User: The target is a GST N-terminal domain-containing protein from Pseudomonadota.

Target sequence: MFEPWSDDKKEFSSDSIKRTPEVQLEVDSATKSLALYYYQTCWFCGIVRATIERLNLNIELRDIHDNTGHLDRLVREGGSGVVPCLYIGNPGGTAEWLYESQDISNYLEERFGAKTLV

Starting minibinder: DDEDEELIEMLEDFMRENGDDVEEFIDIIEDNDLDDDELIEALEDIFPESFKYASRREKRKFIRIIKKYAKKR

Backbone model:
Amino acid sequence: MFEPWSDDKKEFSSDSIKRTPEVQLEVDSATKSLALYYYQTCWFCGIVRATIERLNLNIELRDIHDNTGHLDRLVREGGSGVVPCLYIGNPGGTAEWLYESQDISNYLEERFGAKTLV
Amino acid sequence: DDEDEELIEMLEDFMRENGDDVEEFIDIIEDNDLDDDELIEALEDIFPESFKYASRREKRKFIRIIKKYAKKR
């Protein structure tokens, strides 16, 4: 005779990916080399930030309106003051500057999207 | 595709705060035969905060989404 357990634990209120703590630690280590150049009212930046939230990523936010040093660096090193832009630091000291919200979201999905641990 | 539908949902949220400006932009699109440069200039004039630092490619994408929305209404 078997009694079914009552399962009153529900799915989370968001679509965010779930990972084991060990895998999430690896993801968080990888995202330490990333930063997003943005500002609060930027519509396309919102698209990227929604992707970051859904993929449960911890990425540094660099607001170009709050810190003119961020805008200056984005222009000088990235080549354009356009946002959103994902800064990708590499261990060899090189950096990549990925522009365009769709390209950024596709990059994050490809690198951190993967199977869902639910 | 799925991205366009997500963007339309974001536009509907945008309309709650910017509806008059979106309607103004739609009127400009419908009443005039503007090229891409003229549409982008109008976009930047009407929505300076939202698109000031957006790329040309993304501004054109937003214009496409607005046109798609306008046909549905």

Every structure and outcome here reflects a computed view of the interface, not a laboratory measurement.

In the first trial, what does the binder change F51M+S55T do to the strength of the complex?

Reply: It is predicted to weaken it. Binder F51 rests against target W43 and F44, while binder S55 hydrogen-bonds to target E100. The variant has no reliable pose, so its contacts are unknown, though methionine may fit that aromatic pair less well than a ring. The starting design remains the template, the best design so far.

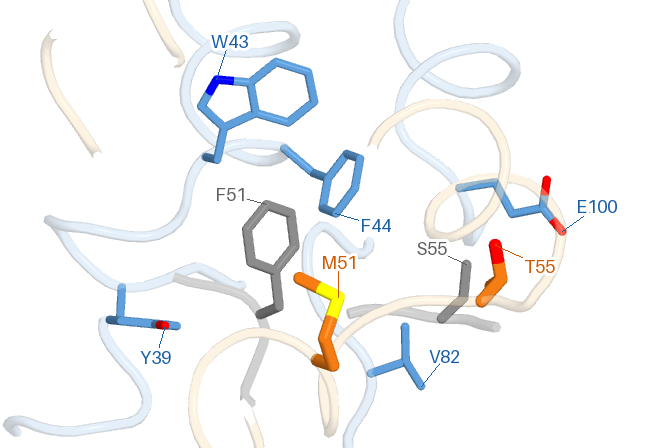
F51M+S55T near target W43, F44 and E100, with old side chains gray, new ones orange and target residues blue. The close-ups each come from a single predicted structure, whose polar contacts are dashed; the description keeps to bonds found in a majority of the models.

User: Predict the direction in which L11M+A54K+F62I shifts affinity.

Reply: Downward; predicted affinity drops sharply. Binder L11 and A54 only graze the target, but F62, in helix 3, packs against target W43 and F44. Losing that ring is a plausible cause, although the mutations come together and the variant cannot be placed with confidence.

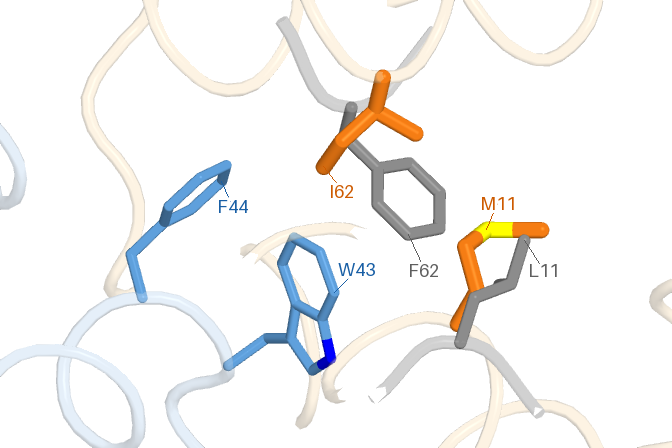
F62I and L11M overlaid on the template's pose, beside target W43 and F44.

User: Is binding lower or higher after E3A+E49I+E58P?

Reply: Much lower, by prediction. In the template, E3 brushes target Q102, the E49 backbone hydrogen-bonds to target Y39 and T41, and E58 bonds to both the backbone and side chain of target S101. No dependable pose emerges, but proline removes the E58 carboxylate and may also distort helix 3.

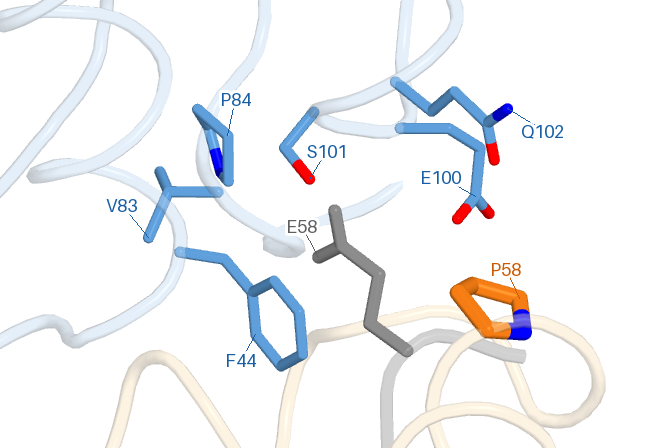
E58P overlaid on the template's pose, near target F44, E100 and S101.

User: Would swapping the template for the E49D+F51L+S55I variant improve our hit?

Reply: No, it is a large predicted setback, with an uncertain binding mode. Leucine takes away the ring that meets target W43 and F44, and isoleucine lacks the hydroxyl that serine offers target E100. Either loss could matter more than shortening binder E49, which bonds through its backbone.

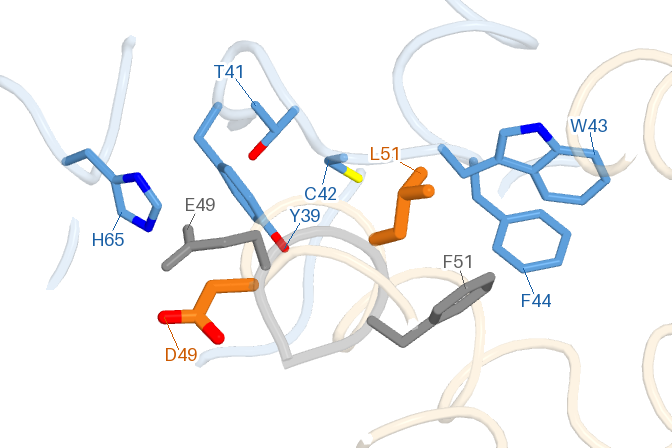
F51L and E49D overlaid on the template's pose, near target Y39, T41, W43 and F44.

User: What does L7R+E58R+K59Q do to the complex?

Reply: It weakens the modelled complex and leaves the pose unsettled. Binder L7 lies against target W43 and I47, a hydrophobic spot that probably suits arginine poorly. E58R removes a like-charge pairing with target E100, but also the carboxylate available to target S101. Binder K59 has little contact to lose.

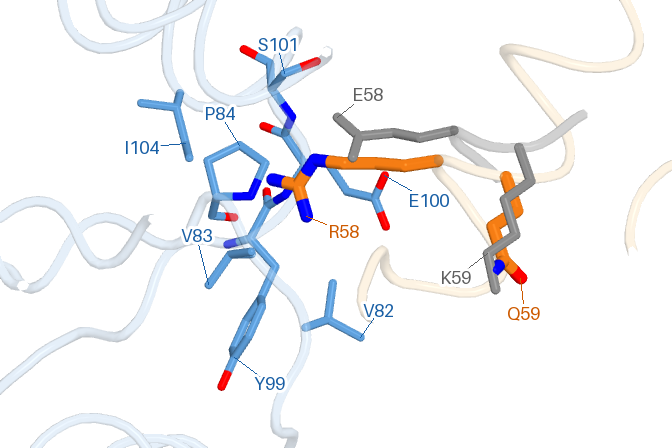
E58R and K59Q overlaid on the template's pose, near target V83, E100 and S101.

User: Which way does M10L+E58V shift affinity?

Reply: Downward; affinity is expected to drop. Binder M10 contacts target W43 and I47, and leucine keeps it hydrophobic, whereas valine cannot reproduce glutamate's hydrogen bonds to target S101. That casts suspicion on E58V, though there is no trustworthy pose to check.

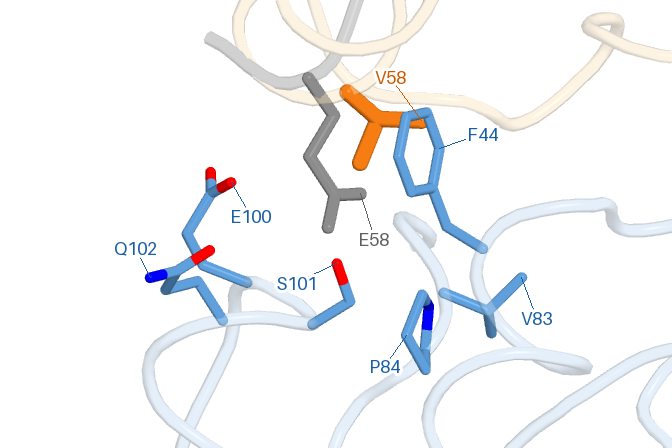
E58V beside target F44, E100, S101 and Q102.

User: Does binding end up lower or higher with F14S+F51L+Y53F?

Reply: Lower, in the prediction. Binder F14 and F51 both touch target W43, while binder Y53 lies against target Y39, I64 and L71. The new contacts are unresolved, but removing two rings around the tryptophan seems costlier than removing one hydroxyl.

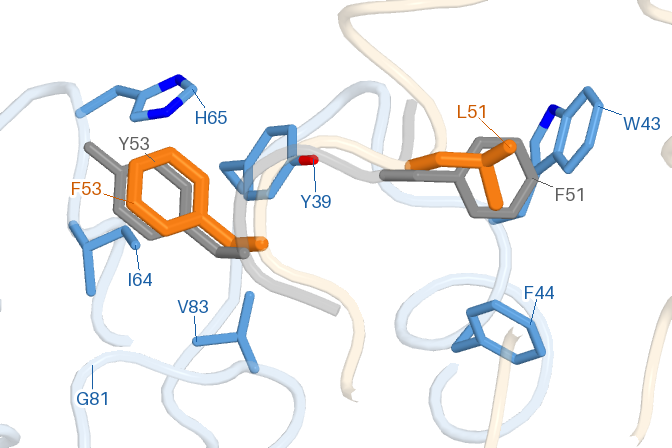
Y53F and F51L among target Y39, W43, F44 and I64.

User: Would E3M+S55D+F62H make a better hit than the template?

Reply: No, it is a predicted setback, again without a convincing pose. S55D puts an acid where serine bonds to target E100, inviting repulsion. F62H offers target W43 and F44 a smaller, more polar ring, and binder E3 is peripheral. The starting design is still the template.

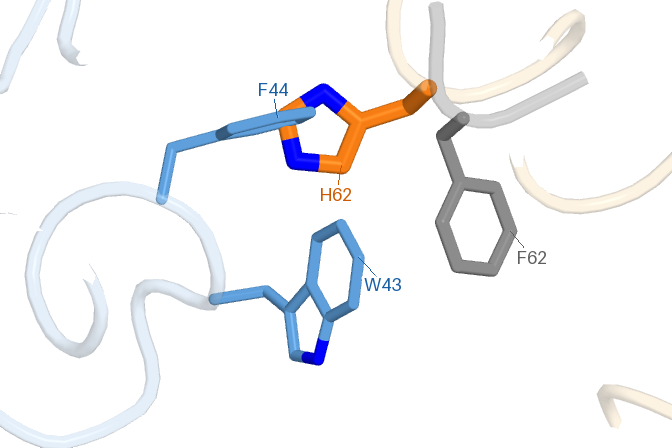
F62H overlaid on the template's pose, next to target W43 and F44.

User: What does K52S+Y53R+I66V do to the strength of the complex?

Reply: It strengthens it greatly in the prediction, and this becomes the template. Binder K52 hardly reaches target Y39, whereas S52 hydrogen-bonds to it. R53 keeps the packing against target Y39 and L71 and the backbone pairing with target V83, loses target I64, and adds a hydrogen bond to the backbone of target G81.

Binder S50 also gains a backbone bond with target W43, while position 66 has no lasting contact either way. A better-seated loop may explain the gain, but no single mutation can claim it.

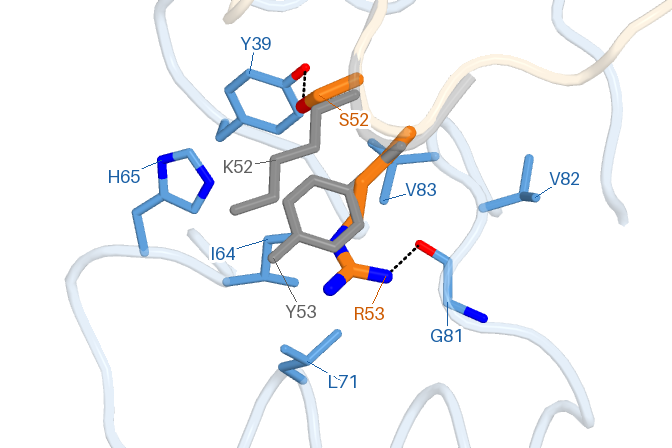
Y53R and K52S near target Y39, L71, G81 and V83.

User: Predict how E3H+S50F shifts affinity.

Reply: Upward; computed affinity rises, and both mutations are carried forward. Binder H3 still touches target Q102 and adds a hydrogen bond to target N106. F50 trades serine's bond to the backbone of target T41 for packing against that residue, keeping the backbone pairing with target W43. Binder R53 loses its bond to target G81 but now leans on target V83. The new contacts apparently outweigh the lost ones.

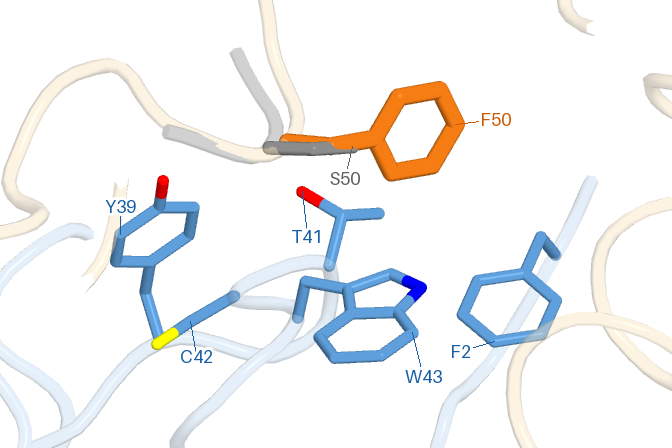
S50F beside target Y39, T41 and W43.

User: Is binding lower or higher after F51K+E58R+F62Y?

Reply: Far lower, as modelled, and the variant finds no clear placement. Binder F51 and F62 both cover target W43 and F44, so these mutations bring a charge and a hydroxyl to a hydrophobic patch. E58R also risks the bonds to target S101, and any attraction to target E100 seems unable to compensate.

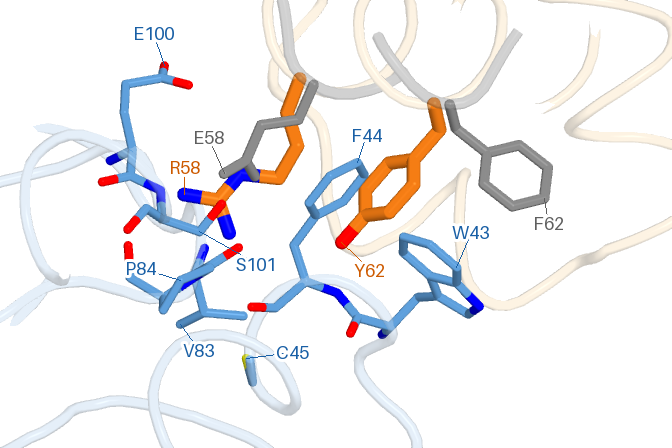
E58R and F62Y overlaid on the template's pose, near target W43, F44, E100 and S101.

User: Would replacing the template with L11H+E17K+R53D improve our hit?

Reply: No, the prediction is a major setback. Binder D53 keeps the backbone pairing with target V83 and bonds to target H65, but loses arginine's packing against target Y39, I64, L71 and V83. Aspartate is probably too short and polar for that surface.

Binder H11 meets target W43 more closely than leucine does, and K17 has no steady contact. Despite a few gains elsewhere, binder L7, M10 and K61 lose packing against target W43, G46 and F44, respectively.

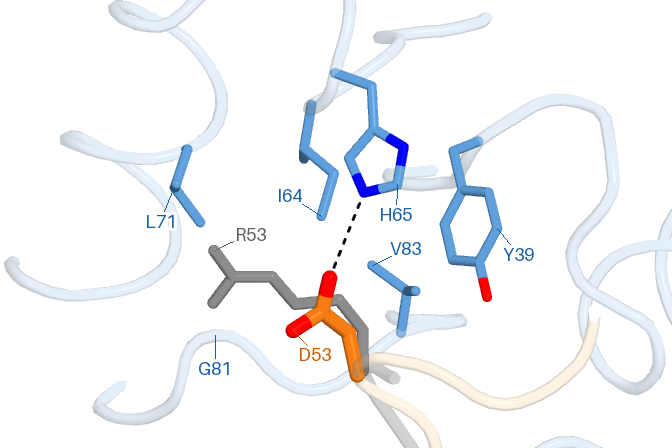
R53D among target Y39, I64, H65, L71 and V83.

User: What effect does M10F+N18A+E49Q have on the complex's strength?

Reply: Nothing notable is predicted, so the template stays. Binder F10 retains target W43 and I47 but loses G46. The Q49 backbone bonds to target T41 as well as Y39, binder E17 picks up target F2, and position 18 stays out of contact. These small changes may cancel.

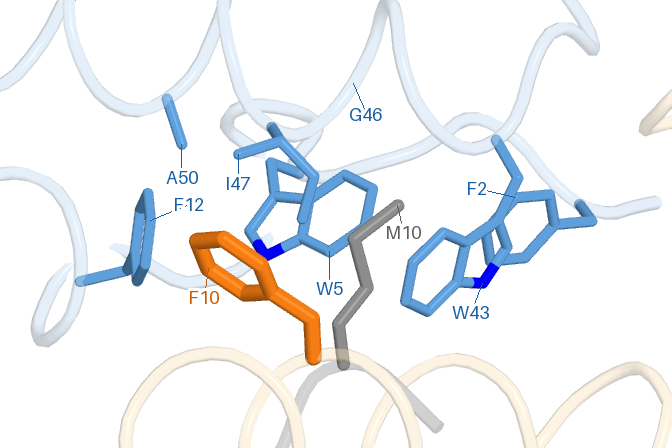
M10F near target F2, W43, G46 and I47.

User: In which direction does M10H+E49P+A54T move affinity?

Reply: Upward; affinity is predicted to rise, making this the new template. Binder H10 keeps methionine's packing against target W43, G46 and I47 and adds a hydrogen bond to the W43 backbone. P49 bonds through its backbone to target T41 as well as Y39, and may stiffen the loop. Where A54 only skims target V82 and V83, T54 packs against target F44. Binder R53 gives up packing against target V83. Any of the three mutations could contribute.

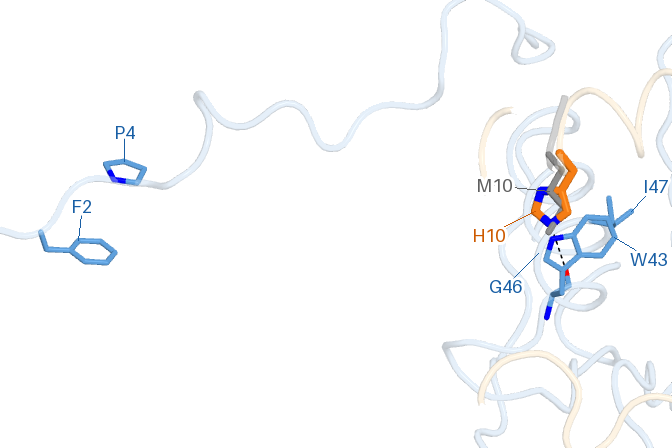
M10H beside target W43, G46 and I47.

User: Is binding lower or higher with F14M+E23M+R53Y?

Reply: Neither; predicted binding is essentially the same, and the template is kept. Binder M14 still touches target W43, and position 23 has no stable contact. Y53 matches arginine's packing against target Y39, I64 and L71 and its backbone bond to V83, suggesting that size matters more here than positive charge. Binder F50 shifts its packing from target T41 to W43 and gains a backbone bond to target Y39, while binder S52 loses a bond to that tyrosine.

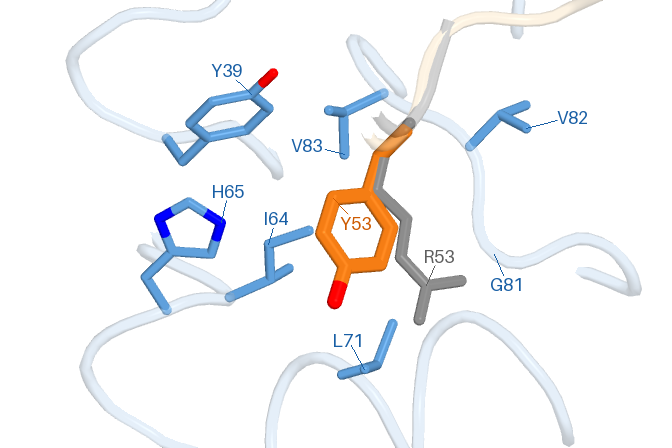
R53Y among target Y39, I64, L71 and V83.

User: Would adopting F50L+K61Q improve our hit?

Reply: No, it is a computed setback. Binder L50 preserves the contacts with target T41 and W43 and adds a backbone bond to target Y39. Q61 still rests on target F44 but loses lysine's hydrogen bond to target Q102. That loss, or the smaller side chain at binder position 50, may be responsible.

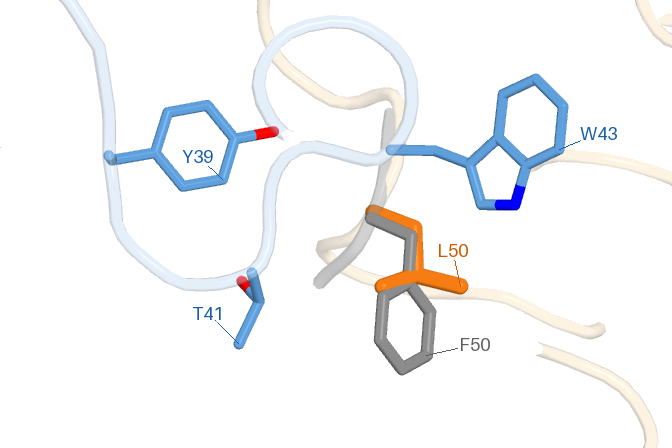
F50L next to target Y39, T41 and W43.

User: What does H3N+D21V+E30D do to the strength of the complex?

Reply: Nothing notable in the prediction, so the template stands. Binder N3 keeps touching target Q102 but drops the bond to target N106, which suggests that bond is dispensable. Binder positions 21 and 30 make no steady contact before or after.

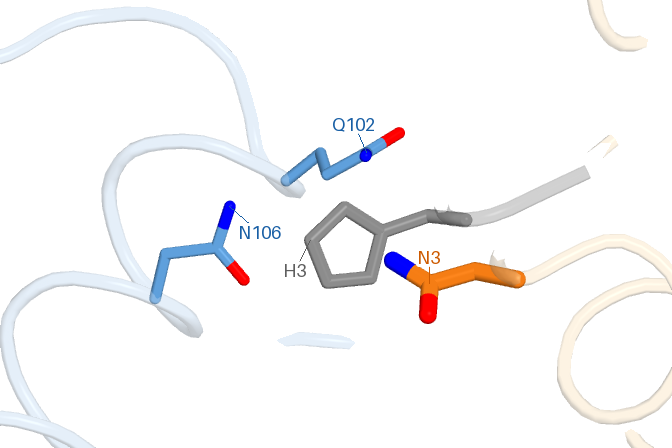
H3N beside target Q102 and N106.

User: Which design comes out best overall?

Reply: The one carrying E3H+M10H+E49P+S50F+K52S+Y53R+A54T+I66V. It is predicted to bind far better than the start, with a confidently modelled interface.

Final sequence: DDHDEELIEHLEDFMRENGDDVEEFIDIIEDNDLDDDELIEALEDIFPPFFSRTSRREKRKFIRIVKKYAKKR

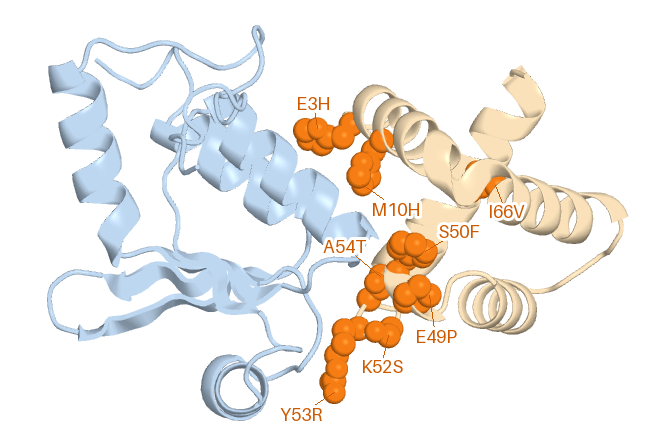
The whole final complex, with the target pale blue, the binder pale orange and side chains that differ from the start as orange spheres.

User: What does this target want from a binder?

Reply: The predictions favor hydrophobic cover for target W43, F44 and I47: phenylalanine at binder positions 51 and 62, leucine at 7, and phenylalanine or methionine at 14. Histidine at 10 can both pack and hydrogen-bond.

They also favor a binder loop whose backbone bonds to target Y39, T41, W43 and V83. The best version has P49, F50, S52 and T54, with arginine at 53, where tyrosine also appears to serve. Binder S55, E58 and K61 supply hydrogen bonds to target E100, S101 and Q102, respectively.

Because the mutations come in groups, these preferences are inferences. The predictions argue against replacing binder F51 or F62, putting a charge at 7 or a short acid at 53, and giving up the polar side chains of S55, E58 or K61, even though E58 sits beside a like charge.